# Nanobody mutations against a DUF306 domain-containing protein

The target was a DUF306 domain-containing protein from Actinomycetes.

Target sequence: MDSFEGAWGSTEPGEPHLQFAADGTVVGSDGCNRLMRKWTLEDGVIYFHQMVSTMMYCEGVDTWLQAAASARRQGETLQVFGRAGVQIGVLPRSA

Starting nanobody, numbered sequentially along its chain: EVKLVESGGGLVQPGGSLRLSCAASGFLFNFLLSGWYRQTPGKQRDLVADIFKGIPPYYGDSVKGRFTISRDNTKNTVYLQMNSLKPEDTAVYYCARWYLSGGDSQIYWGQGTQVTVSS

Co-folded model of the target and the binder:
Amino acid sequence: MDSFEGAWGSTEPGEPHLQFAADGTVVGSDGCNRLMRKWTLEDGVIYFHQMVSTMMYCEGVDTWLQAAASARRQGETLQVFGRAGVQIGVLPRSA
Amino acid sequence: EVKLVESGGGLVQPGGSLRLSCAASGFLFNFLLSGWYRQTPGKQRDLVADIFKGIPPYYGDSVKGRFTISRDNTKNTVYLQMNSLKPEDTAVYYCARWYLSGGDSQIYWGQGTQVTVSS
């Protein structure tokens, strides 16, 4: 069982989160839009593939998670990276 | 073609109950994520609840403890049981069914069913 299976972030309004499923699917929200993606694991790095999401606008919400391309667990946080390999945010493990 | 048929909306008094149904027909998918959104005039659709295989259902904060989502895969139908309804639950409710397979992805939406909670 991978150490990152389960929930990251917060389901509070406006906050981003991801819930990883063992079947290679991840569901979540960027704080505004519900999203679903495929993921794979290579050498400790999670790679996100395909995305389907709602397309709403939420004033004042930073939807940075929508740009995720990869992620790596570091302790109790999930570091999230964009397509250029630059870290774009973090998600704490959900309680 | 995929067609979602919603039913179960209507007018109820505060404290009442309704059960919404969303049956899929036509081209049959194994939908991964299914759920309900609601919309009031002048606002965007809000996620009410959704259900994904292998994890607990998600509920919006305003409906937790009052609404229950479930699905029947043999009928390709998702349900929303709405109890203890309040006037603020008044909205058009939309079924959303999510498909993601191979290189293809899409969200299918129903036409909406009106729920009105009023004395």

All structures were modelled, so every effect on binding is a prediction and not a measurement.

## CDR3 and CDR2 contacts

Round 1 tested I107M in the binder's CDR3, where isoleucine lay against target loop residues V52, S53 and T54. Predicted binding was reduced. The variant could not be placed reliably on the target, but flexible methionine may have fitted this loop less snugly than branched isoleucine.

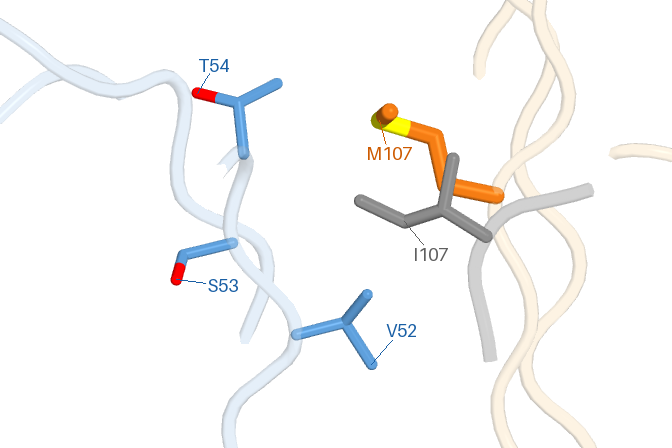
I107M beside target V52, S53 and T54, with the old side chain gray, the new one orange and target residues blue. These views use one predicted model apiece and draw its polar contacts as dashes; some don't hold up in repeat predictions, and the text doesn't count them.

Round 2 combined F52I/L100E. In CDR2, F52 covered target strand residues A21, T25, V27 and M36, while L100 in CDR3 met target M36, R37, K38 and Q50. Computed binding went down, and no dependable complex emerged. Losing either the ring or the nonpolar leucine could have been responsible.

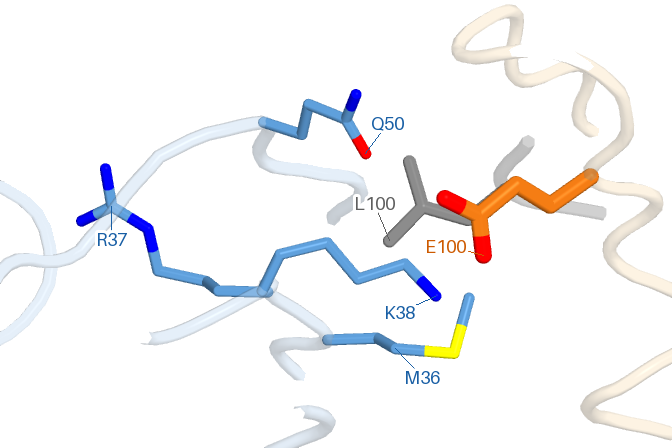
L100E beside target M36, R37, K38 and Q50.

Round 3 tried I107V, shortening the side chain that touched target V52, S53 and T54. The variant was a poorer predicted binder, with an uncertain position on the target. Valine retains isoleucine's branching, so the missing carbon may have been needed to reach the loop.

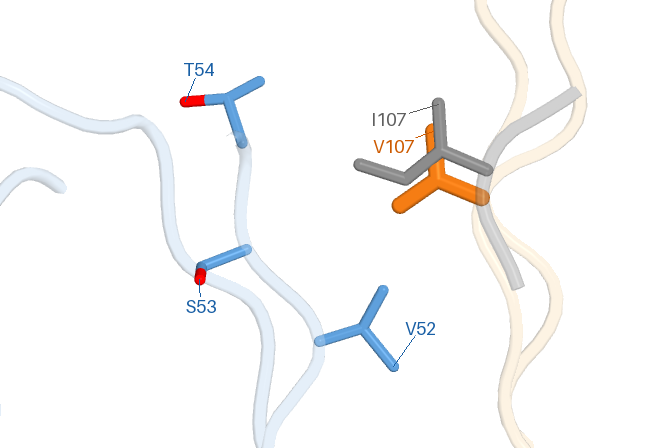
I107V beside target V52, S53 and T54.

Round 4 introduced Y58W/S105I. Y58 in CDR2 rested on target T11, and S105 in CDR3 only grazed target M51 and V52. The pair was predicted to be harmful, leaving the starting design as the parent sequence. Added bulk was a possible cause, but no reliable structure showed which mutation mattered.

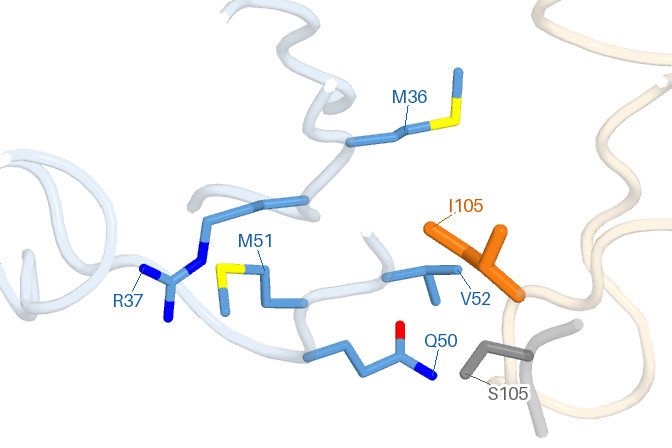
S105I near target M36, R37, Q50, M51 and V52.

## CDR1 and target M36

Round 5 made L32Q in CDR1, where leucine touched target M36. Predicted binding was greatly improved, and L32Q entered the parent sequence. Glutamine touched the same methionine, so the contacts did not explain the gain.

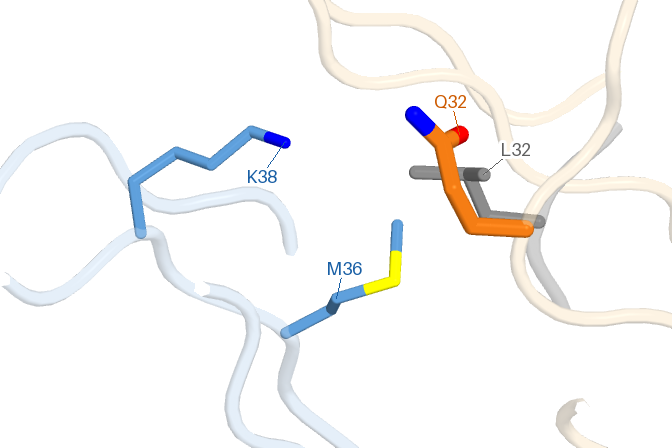
L32Q near target M36 and K38.

## Around target R34

Round 6 tested W98N/I107Q in CDR3. W98 spanned target strand residues R34, L35 and M36 and, like I107, contacted target V52, S53 and T54. Computed binding went down sharply, with no trustworthy arrangement of the chains. Two polar amides probably could not replace so much hydrophobic packing, although their separate effects were unknown.

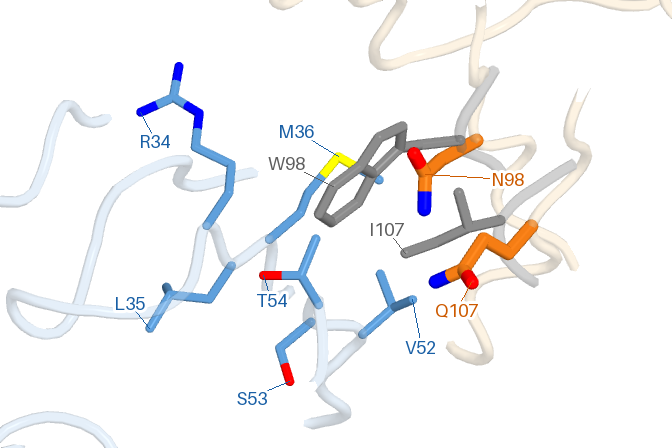
W98N/I107Q overlaid on the earlier design's pose, with target R34, L35, M36, V52, S53 and T54.

Round 7 made D50W in CDR2, replacing an aspartate that formed a salt bridge with target R34. This was predicted to diminish binding greatly. The complex was uncertain, but tryptophan has no charge to pair with arginine and may also have crowded the site.

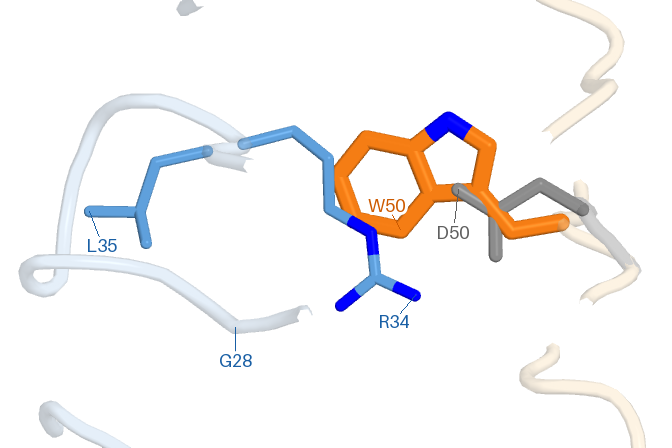
D50W overlaid on the earlier design's pose, with target G28, R34 and L35.

Round 8 combined D50E/G102P, altering the partner of target R34 and a CDR3 glycine that brushed target Q50. The result was a much poorer predicted binder that could not be placed with confidence. Glutamate's extra length might have misaligned the charge, or proline might have distorted CDR3; the round could not separate these possibilities.

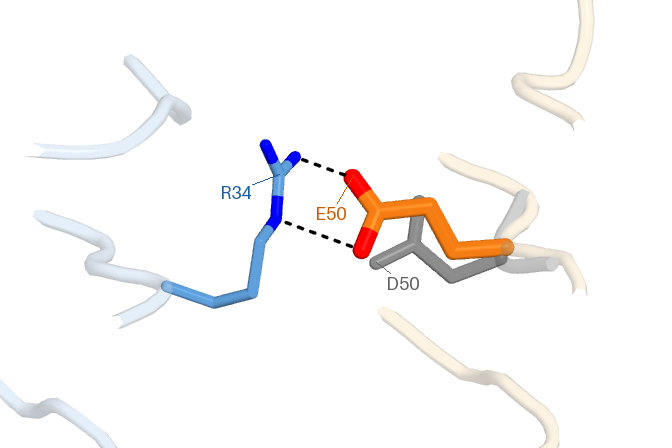
D50E beside target R34.

Round 9 tried W98F, shrinking the ring system that covered target R34 to M36 and V52 to T54. Computed binding went up, and W98F joined L32Q in the parent sequence. F98 retained contact with target R34, M36 and V52, while binder L100 gained target M51. The smaller ring touched less of the target but may have let neighbouring side chains settle more closely.

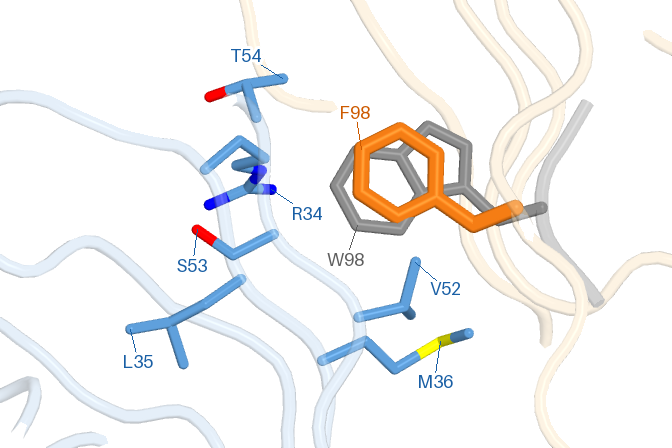
W98F beside target R34, L35, M36, V52, S53 and T54.

## CDR3 and the loop around target V52

Round 10 tested F98Q, exchanging the ring against target R34, M36 and V52 for an amide. Predicted binding was greatly reduced, and no reliable contacts could be assigned. Glutamine probably lacked the broad nonpolar face that suits methionine, valine and the hydrocarbon stem of arginine.

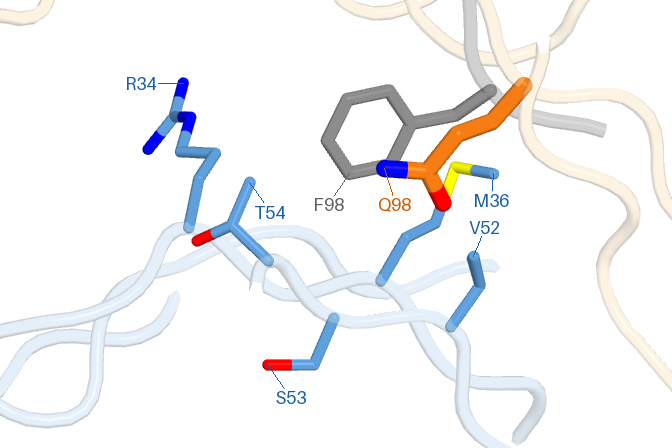
F98Q overlaid on the earlier design's pose, with target R34, M36, V52, S53 and T54.

Round 11 made I107L at the contact with target V52, S53 and T54. The mutation was predicted to be harmful. Leucine kept only target T54, although binder F98 picked up target S53. Since leucine and isoleucine are isomers, and methionine and valine had also fared worse, this site appeared to select for shape as well as hydrophobicity.

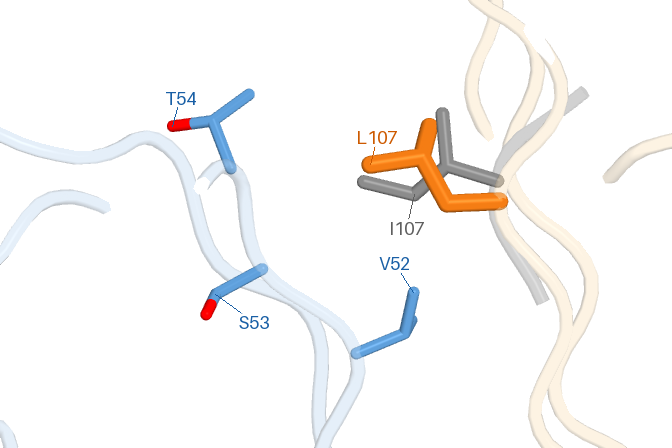
I107L beside target V52, S53 and T54.

Round 12 introduced F98D where phenylalanine met target R34, M36 and V52. Computed binding went down steeply, leaving no dependable model of the complex. Any attraction to the arginine was presumably outweighed by lost packing and the cost of burying a charge.

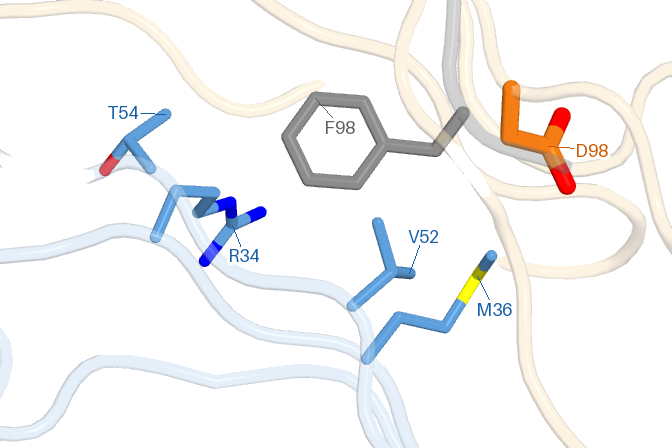
F98D overlaid on the earlier design's pose, with target R34, M36, V52 and T54.

Round 13 tested L100E alone. The leucine lay across target M36, R37, K38, Q50, M51 and V52. Predicted binding was essentially unchanged, and the parent sequence kept leucine. E100 touched only target Q50 and V52. Elsewhere, binder F52 traded target V27 and M36 for D23, while binder L33 gained target M36 and binder I55 gained target A21. These shifts, or the nearby positive charges of target R37 and K38, may have offset the lost packing. The result cast suspicion on F52I in round 2, though the parent sequence had since changed.

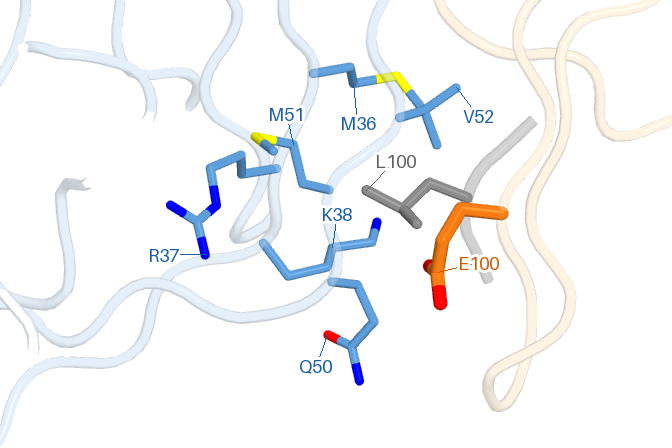
L100E beside target M36, R37, K38, Q50, M51 and V52.

## CDR2 and CDR1 on the target strands

Round 14 combined F52Y/Q106G. F52 contacted target A21, T25, V27 and M36, whereas Q106 in CDR3 scarcely reached target V52. The pair was predicted to boost binding, and both mutations were carried forward. Y52 preserved the ring's contacts and hydrogen-bonded to target D23 and T25, while G106 remained peripheral. Binder I55 gained target A21 and V27, and the backbone of binder G102 formed a hydrogen bond to target Q50. Binder Q32, I107 and W109 lost target M36, S53 and T54, respectively. The tyrosine hydroxyl offered a plausible explanation, but neither mutation was tested alone.

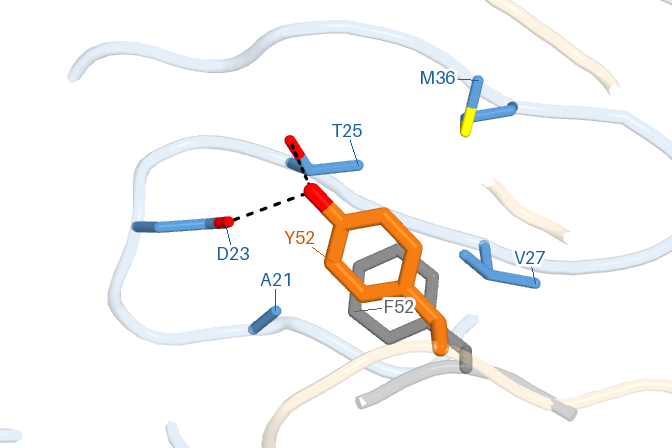
F52Y beside target A21, D23, T25, V27 and M36.

Round 15 made I55G in CDR2, removing a side chain that rested on target Q19, A21 and V27. The variant was a far poorer predicted binder. Glycine made no persistent contact, binder Y52 lost its packing against target D23 and M36, and binder L100 lost target M51. New contacts arose elsewhere, including binder Y58 with target H17, suggesting that isoleucine had helped hold the whole interface in position.

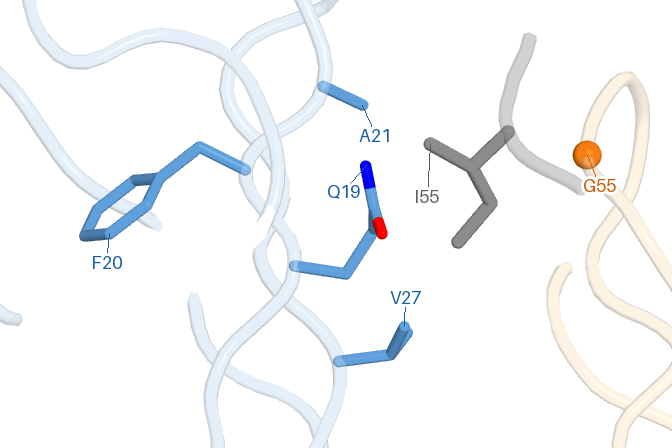
I55G beside target Q19, F20, A21 and V27.

Round 16 tried L33F in CDR1, where leucine sat against target V27 and M36. This was predicted to be very harmful. Phenylalanine kept both contacts, but binder Y52, I55 and L100 lost target M36, V27 and M51, respectively. The larger ring may have wedged the surfaces apart.

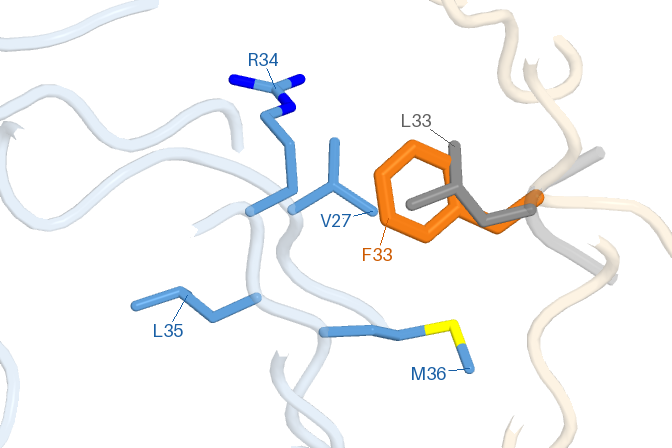
L33F beside target V27, R34, L35 and M36.

Round 17 tested D50K, reversing the charge that paired with target R34. Predicted binding was greatly reduced, and the nanobody's placement became uncertain. Lysine probably repelled the arginine, consistent with a preference for a precisely positioned negative charge.

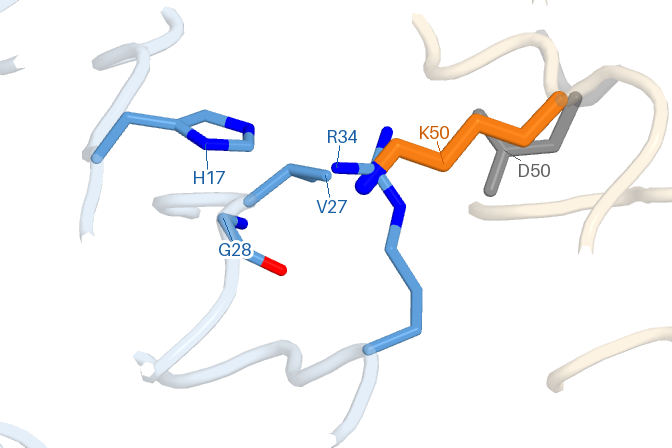
D50K overlaid on the earlier design's pose, with target H17, V27, G28 and R34.

## The whole interface

The best design came from round 14. It carried L32Q/F52Y/W98F/Q106G and was a far better predicted binder than the starting nanobody.

Final sequence: EVKLVESGGGLVQPGGSLRLSCAASGFLFNFQLSGWYRQTPGKQRDLVADIYKGIPPYYGDSVKGRFTISRDNTKNTVYLQMNSLKPEDTAVYYCARFYLSGGDSGIYWGQGTQVTVSS

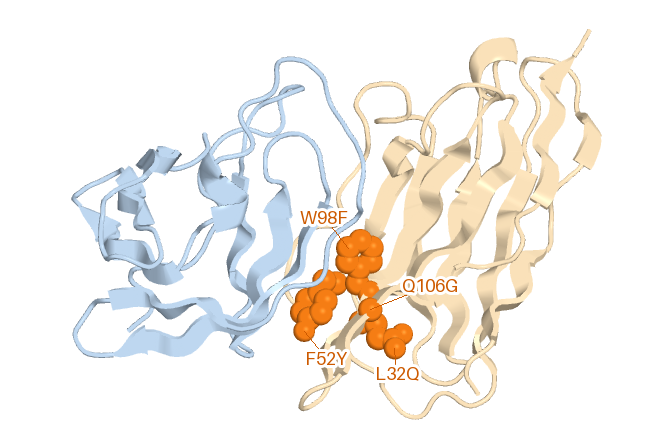
The final complex, with the target pale blue, the binder pale orange and side chains that differ from the start as orange spheres.

The predictions favored a binder that covered target V27, M36 and V52 with closely fitting nonpolar side chains and offered aspartate at position 50 to target R34. Binder position 98 called for an aromatic ring, with phenylalanine preferred to tryptophan. Isoleucine suited binder positions 55 and 107, and leucine suited position 33. Glutamine was strongly preferred to leucine at position 32, for reasons the contacts did not reveal. Tyrosine at 52, which reached target D23 and T25, was favored together with glycine at 106, while position 100 accepted leucine or glutamate.

The same predictions argued against replacing the binder's D50, putting a small polar or charged residue at 98, enlarging L33, removing the side chain at 55, or exchanging I107 even for a close hydrophobic relative.